# Nanobody swaps against a carboxymuconolactone decarboxylase-like protein

The target was a bacterial carboxymuconolactone decarboxylase-like domain-containing protein: MEFTIHTLETAPNASKESLAHAKETFGFIPNLEGIFAEAPALLKGSMTLWDLFETTSFTAIEQQIIYLTANYENSCNYCMAAHSGLAKMIGMSDEDVEALRNGTPMSDKKLQALRHFTQQMVRQRGWVEDNDIEAFMAAGYVKQQVLEVILGIAIKVMHNYTNHVAKTPLDKQFSKNIWSKPDVT

The starting binder was a 122-residue nanobody (VHH): QVQLQESGGGSVQAGGSLKLSCAASGRLSDNLSLGWFRQAPGQDREFVATILTSGYATYADSVKGRFTISRDNAKNTGYLQMNSLKPEDTAVYYCAASKRLFARRTSDFAYWGQGTQVTVSS

Computed backbone of the complex, before any changes:
């Protein structure tokens, strides 16, 4: 099944405002947003949640850790490539970006606890144990942040699943960070 | 919360240079994006440049290669080095800050300075 990568000209009328916003924000319409435009509610919902997640209590680095962890667990090549670039732009170290891309431990204990908790939430589809929540909070996080991780995961479900269904081609703007999940046989 | 104040504006001949400063009260590093905008009489505010806390910078096409944005998070200060100035660069220049990663529109910026006049004579 092929999905149209919409432009401002081809998009449903209900998607045109959100696509124009994406173009103005990013300087181009990413292929993912072009595909989202087939479903105006999904496009608008995704962009709305993205903006709200930026307002959470997490730092920009922590927000990218949540995104990159979800991308890894869901095996989304498109989102891993895009978010590797974003993480570098905001100043995440090359070591940490590579740890997230390779599934290896991060050296900062607090950030690794965030990564681990996010990983468990995705793998268990929310059925984390009390010990997981306790370990996350003991690392320096609070109850508000337990719930805020869910927001980041929900965003990546929308992105990762769309990319899997639509087989979204990678934009050339993200080509420096091409990724496939490491083989762990 | 941050309060921003620009300085370094003034008059210069075409081809000249000016360096604008943006002093912040509060922690500038809490604002991921620092930007410069300009407004000529009778026009809307126009994006000039942004810089992230990491040093990653983006420029409007009209100033690329002539202007350089920088920031010193430890000194709570941002800068705009303007070289090869043209009369069309004449405007009030505004410093702005945002917590957003992709901040380019005026609506993306939560904090604004008062502006500083730059005048470029032919």
């Amino acid at each position: 099944m092929e999905f149209t990568i919409h432009t401002l000209e081809t998009a449903p009328n209900a998607s045109k405002e959100s696509l124009a916003h994406a173009k103005e924000t990013f300087g181009f319409i990413p292929n993912l947003e072009g595909i989202f435009a087939e479903a105006p509610a999904l496009l608008k919902g995704s962009m709305t949640l993205w903006d709200l997640f930026e307002t959470t209590s997490f730092t920009a680095i922590e927000q990218q850790i949540i995104y990159l962890t979800a991308n890894y667990e869901n095996s989304c090549n498109y989102c891993m490539a895009a978010h590797s670039g974003l993480a570098k732009m905001i100043g995440m170290s090359d070591e940490d970006v590579e740890a997230l891309r390779n599934g290896t431990p991060m050296s900062d204990k607090k950030l690794q606890a965030l990564r681990h908790f996010t990983q468990q939430m995705v793998r268990q589809r929310g059925w984390v144990e009390d010990n997981d929540i306790e370990a996350f909070m003991a690392a320096g996080y609070v109850k508000q942040q337990v719930l805020e991780v869910i927001l980041g995961i929900a965003i990546k479900v929308m992105h990762n699943y769309t990319n899997h269904v639509a087989k979204t081609p990678l934009d050339k703007q993200f080509s420096k960070n091409i990724w496939s999940k490491p083989d762990v046989t | 919360q941050v309060q921003l104040q620009e300085s370094g504006g003034g008059s210069v001949q075409a081809g000249g240079s000016l360096k604008l400063s943006c002093a912040a009260s509060g922690r500038l590093s809490d604002n991921l994006s620092l930007g410069w905008f300009r407004q000529a009489p009778g026009q809307d505010r126009e994006f000039v440049a942004t810089i992230l806390t990491s040093g990653y910078a983006t420029y409007a096409d009209s100033v690329k290669g002539r202007f350089t944005i920088s920031r010193d998070n430890a000194k709570n200060t941002g800068y705009l080095q303007m070289n090869s100035l043209k009369p069309e660069d004449t405007a009030v220049y505004y410093c702005a800050a945002s917590k957003r990663l992709f901040a380019r529109r005026t609506s993306d910026f939560a904090y604004w300075g008062q502006g500083t006049q730059v005048t470029v004579s032919s």

The site was mostly helical, with a hydrophobic patch (A60, L86, M89, I90), an acidic pair (D51, E54) and a flank formed by H21, E24, T25 and F26. The binder met it with L32 from CDR1, L52, S54 and Y56 from CDR2, and R100, L101, F102 and R105 from CDR3. Numbering is sequential along each chain, not an antibody scheme.

All structures and effects below are a model's predictions, plausible but untested. Each design applied its swaps to the incumbent, the best binder so far, and was compared with it.

## Design 1: S54->F, Y56->R, L101->F

With S54->F, Y56->R and L101->F, predicted binding was far weaker. The model found no reliable placement for the binder. Its S54 had hydrogen-bonded to the backbone of target M89, Y56 had rested against M89, and L101 against target L86 and I90. Phenylalanine cannot replace the serine hydroxyl, and arginine brings charge to a greasy surface, but the three effects could not be separated.

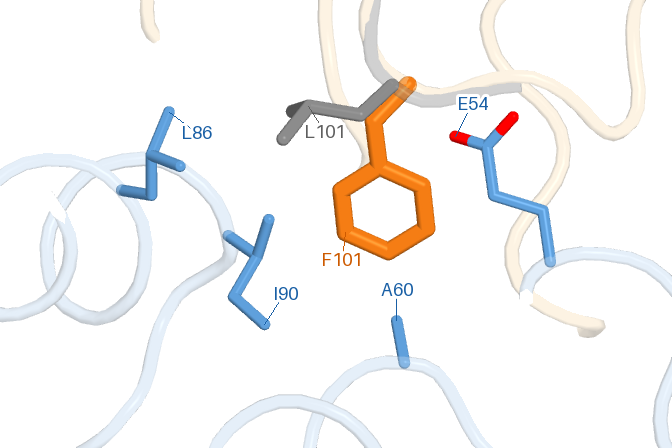
L101->F laid onto the earlier pose, with the old side chain gray, the new one orange, and target E54, A60, L86 and I90 blue. Here and below, any dashes link polar atoms that lie close in one sampled model; a bond that most other predictions lack is treated as absent in the text.

## Design 2: R105->E

The calculation strongly disfavored R105->E. The arginine had hydrogen-bonded to target H21 and lain against E24, whereas the variant had no dependable binding geometry. Repulsion between the new carboxylate and E24 is a likely cause.

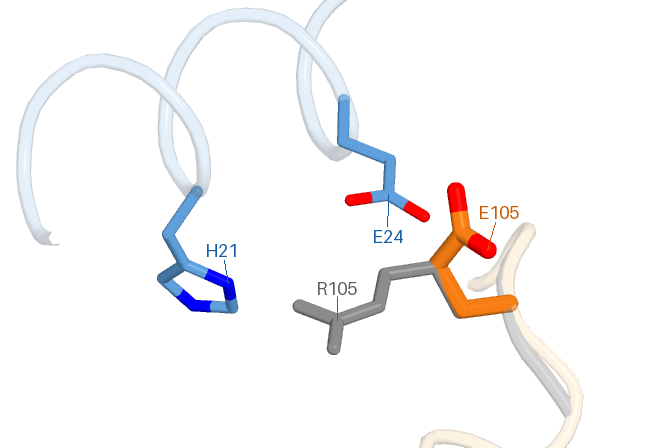
R105->E laid onto the earlier pose, beside target H21 and E24.

## Design 3: Y56->M, R105->E

Pairing Y56->M with R105->E was predicted to be highly deleterious, and the docking was again uncertain. Since the glutamate had been damaging alone, this said little about whether methionine could replace the ring against target M89.

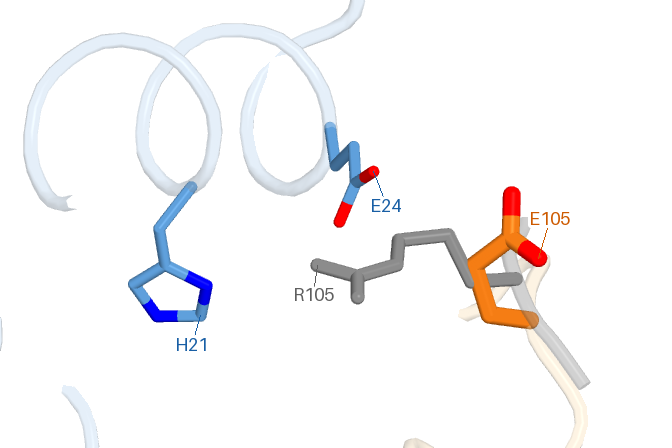
R105->E with target H21 and E24.

## Design 4: L32->E, T53->D, R100->H

L32->E, T53->D and R100->H together made predicted binding much weaker, leaving no trustworthy pose. Binder L32 had contacted target A60 and I90, T53 had grazed I90, and R100 had formed salt bridges with D51 and E54. Two acids near a hydrophobic patch could be costly, though no single swap could be blamed.

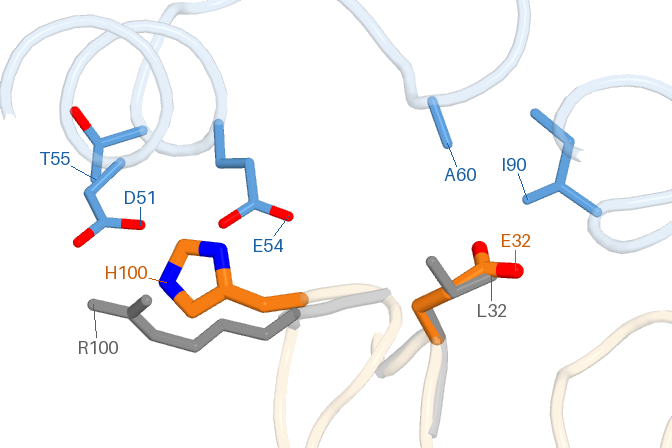
R100->H and L32->E laid onto the earlier pose, near target D51, E54, A60 and I90.

## Design 5: L32->K, S54->D

The combination of L32->K and S54->D was heavily disfavored by the calculation. No convincing complex emerged. Both swaps put charge where the binder had touched target I90, and aspartate would not normally donate a hydrogen bond to the M89 backbone as serine can. Either could have contributed.

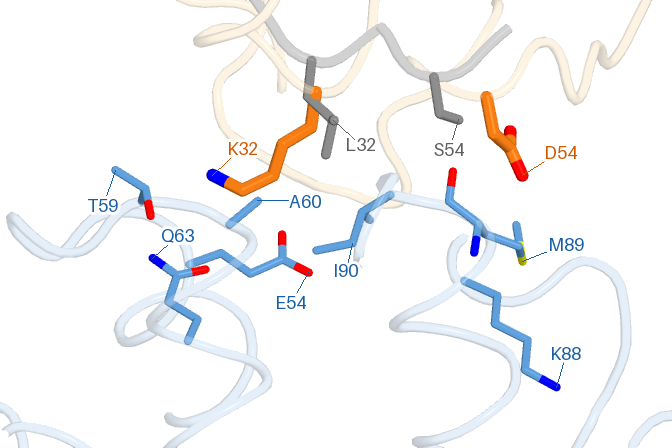
S54->D and L32->K near target A60, M89 and I90.

## Design 6: Y56->A

Y56->A alone was predicted to be very deleterious. Cutting the side chain to a methyl removed the ring that had covered target M89, and the binder's position became uncertain. That suggests the ring was an important support, since sulfur and aromatic faces pack well together.

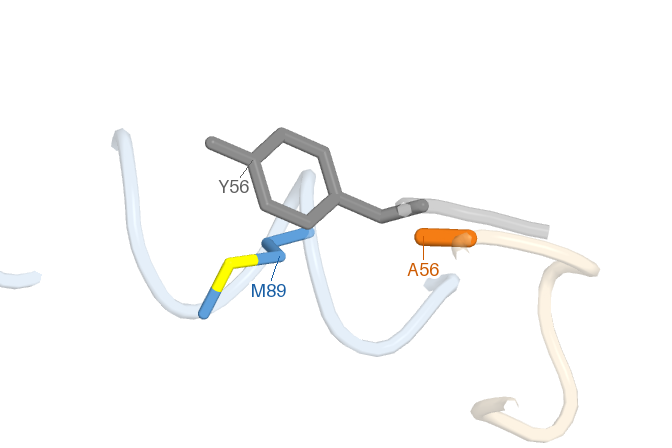
Y56->A beside target M89.

## Design 7: L101->P

Predicted binding was weaker with L101->P. The leucine had touched target L86 and I90 while its backbone hydrogen-bonded to E54. Proline has no amide hydrogen and constrains the loop, which may explain why the model could not place this variant securely.

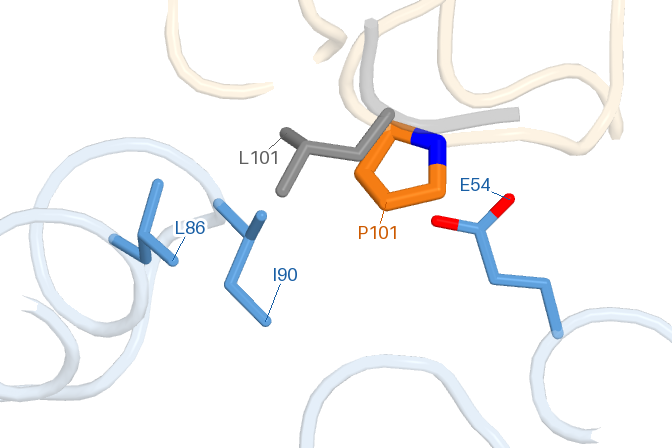
L101->P with target E54, L86 and I90.

## Design 8: R105->M

R105->M was predicted to be neutral. Methionine gave up the hydrogen bond to target H21 but lay against both H21 and E24. A long uncharged side chain apparently sufficed, so the glutamate's problem was probably more than loss of positive charge. The incumbent kept R105.

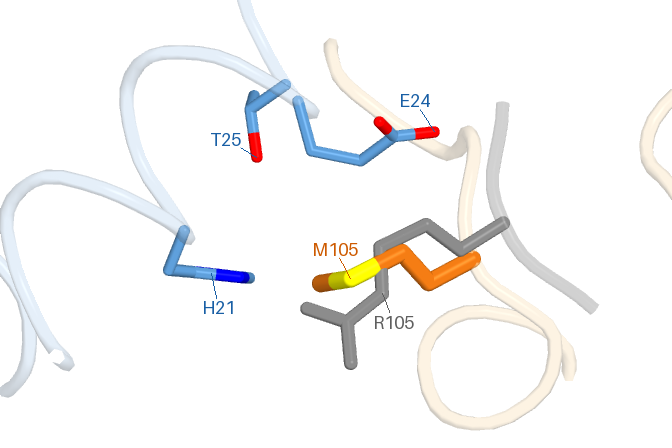
R105->M beside target H21, E24 and T25.

## Design 9: L32->Y

L32->Y left predicted binding about the same. The tyrosine lost leucine's contacts with target A60 and I90, and binder R100 lost its salt bridge to E54. Meanwhile, binder N31 gained hydrogen bonds to the backbone of target F58 and A60 and touched T59. Gains and losses may have cancelled, and L32 stayed.

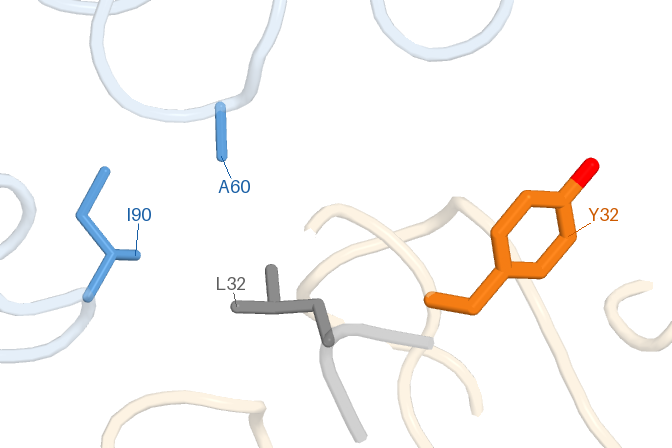
L32->Y with target A60 and I90.

## Design 10: Y56->K

The calculation strongly disfavored Y56->K. No settled pose replaced the one with tyrosine against target M89. Lysine has length but no flat face, so, like the alanine result, this pointed to a need for broad packing.

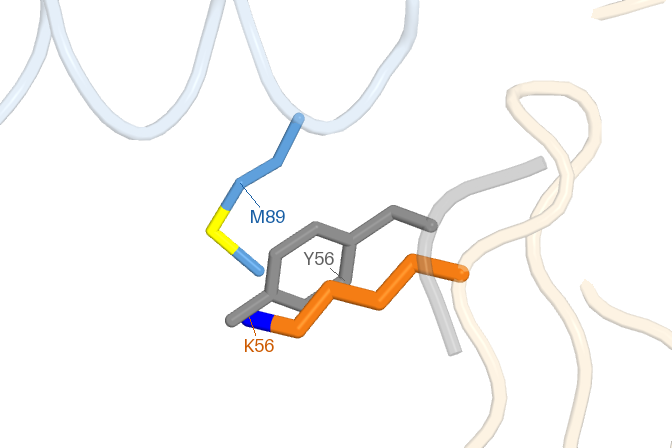
Y56->K beside target M89.

## Design 11: L101->I, F109->Y

L101->I with F109->Y was predicted to be beneficial, and the pair entered the incumbent. Isoleucine kept leucine's contacts with target L86 and I90 and the backbone hydrogen bond to E54, while binder position 109 made no lasting contact before or after. Binder K99 and R100 gained hydrogen bonds to the backbone of target T56 and D51, respectively. CDR3 may have seated better, though neither swap was tested alone.

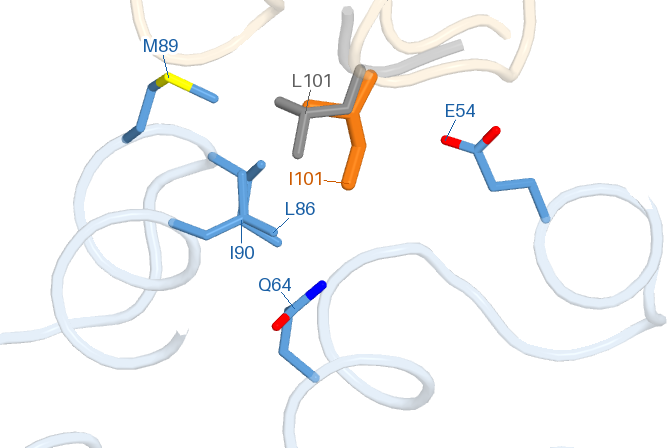
L101->I among target E54, Q64, L86, M89 and I90.

## Design 12: R100->H

Predicted binding was stronger with R100->H, which was carried forward. Histidine still lay against target D51 and E54 and hydrogen-bonded to E54. Both salt bridges disappeared, as did the bonds from binder positions 99 and 100 to the target backbone. The contacts do not readily explain the gain, although exposed salt bridges often contribute little. In hindsight, the two acids became the likelier culprits in design 4.

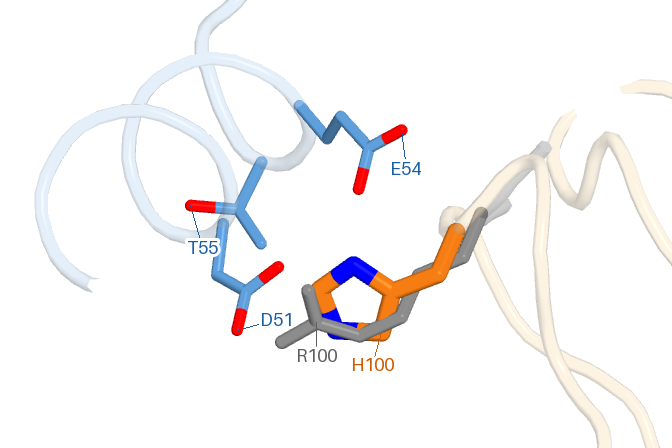
R100->H beside target D51, E54 and T55.

## Design 13: T53->N

T53->N was disfavored by the calculation. Neither residue held a consistent contact with the target here, so the interface offered no direct explanation. Threonine may help shape CDR2 between binder L52 and S54.

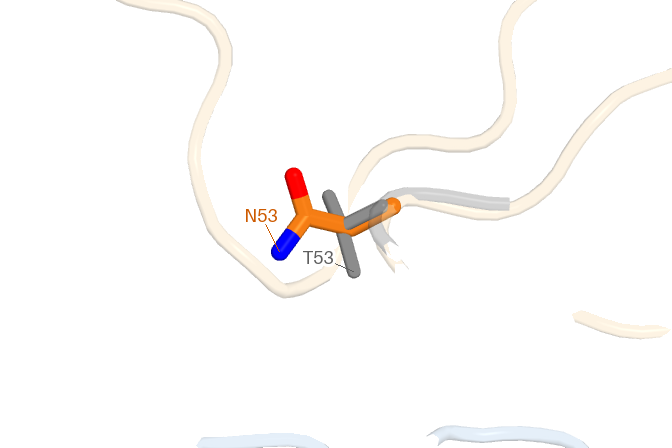
T53->N, with no target residue close enough to draw.

## Design 14: N31->Y, S33->T, A57->T

N31->Y, S33->T and A57->T were favored by the calculation, and all three joined the incumbent. None of these positions touched the target consistently, before or after. An indirect effect on CDR1 or CDR2 shape is possible, but the contacts cannot establish that or say which swap mattered.

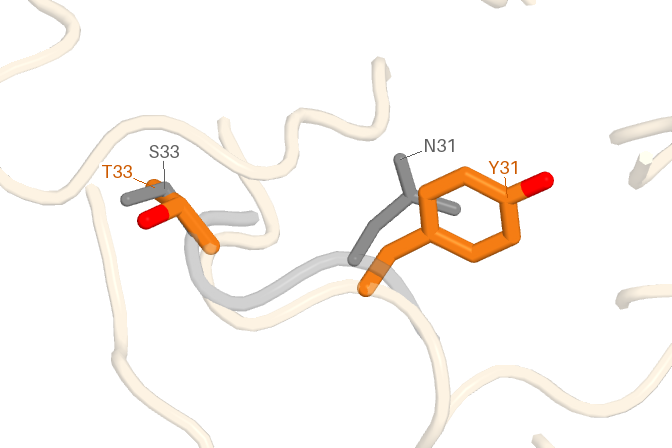
N31->Y and S33->T, with no target residue close enough to draw.

## Design 15: L32->F, I101->N, F102->L

With L32->F, I101->N and F102->L, predicted binding became far weaker. Binder F32 still met target A60 and I90. N101 added a hydrogen bond to E54 but lost L86, while L102 kept T25, F26 and L86 and traded M89 for W50. Elsewhere, binder R104 reached target E24 and R105 formed a salt bridge with D51, but binder D108 also came close to that acid. Poorer hydrophobic packing and charge repulsion plausibly outweighed the new contacts.

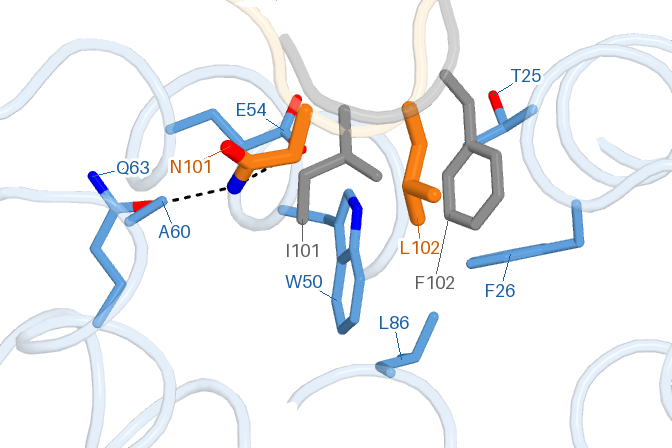
F102->L and I101->N among target T25, F26, W50, E54 and L86.

## Design 16: L32->M, H100->R

L32->M with H100->R was predicted to be strongly deleterious. Methionine kept target I90 but lost A60. Arginine recovered its salt bridges to D51 and E54 and its bond to the D51 backbone, which did not save the design. This agreed with the earlier preference for histidine, though the methionine's share of the loss was unknown.

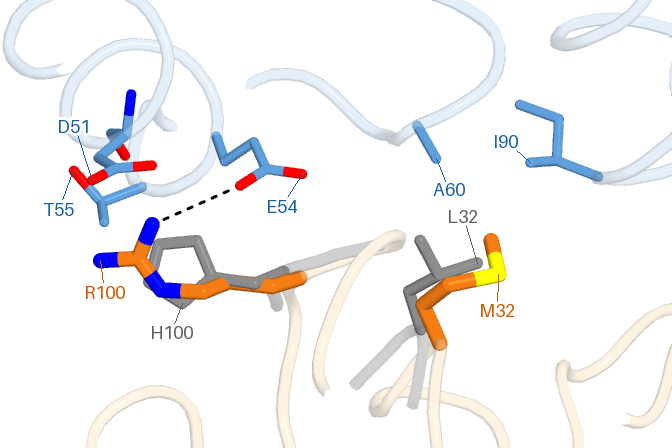
H100->R and L32->M near target D51, E54, A60 and I90.

## Design 17: F102->Y, R105->N

Predicted binding was weaker after F102->Y and R105->N. Tyrosine retained the ring's contacts with target T25, F26, L86 and M89. Asparagine only brushed H21, losing arginine's hydrogen bond there and its contact with E24. Shorter reach at 105 or a hydroxyl in nonpolar surroundings at 102 could account for the drop.

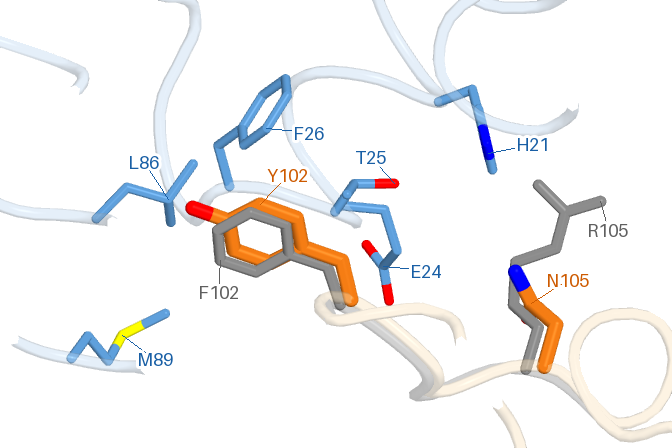
F102->Y and R105->N with target H21, E24, T25, F26, L86 and M89.

## The final binder and what the target wants

The best overall was design 14: QVQLQESGGGSVQAGGSLKLSCAASGRLSDYLTLGWFRQAPGQDREFVATILTSGYTTYADSVKGRFTISRDNAKNTGYLQMNSLKPEDTAVYYCAASKHIFARRTSDYAYWGQGTQVTVSS

It carried N31->Y, S33->T, A57->T, R100->H, L101->I and F109->Y. Its predicted binding was far stronger than the start's, and its interface was modelled with confidence.

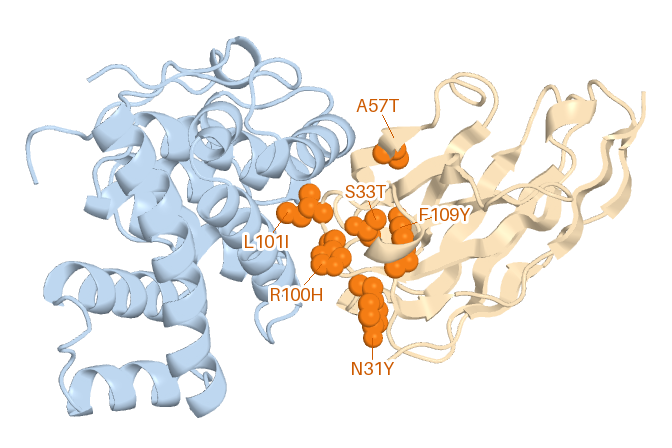
The final complex, with the target pale blue, the binder pale orange and side chains changed from the start as orange spheres.

The predictions favor covering the target's hydrophobic patch with nonpolar side chains: binder L32 on A60 and I90, L52 on M89 and I90, I101 on L86 and I90, and F102 across T25, F26, L86 and M89. They favor keeping the ring of binder Y56 against M89, with the small hydroxyl-bearing S54 bonded to that residue's backbone.

At the polar edges, they prefer histidine to arginine at binder position 100, facing target D51 and E54, and a backbone at 101 that can bond to E54. Position 105 appears to need a long side chain, arginine or methionine, reaching target H21 and E24.

They argue against glutamate at binder position 105, proline at 101, alanine or lysine at 56, and asparagine at 53. Charge at 32 or 54 also looks unwise, although it was tried only in combinations.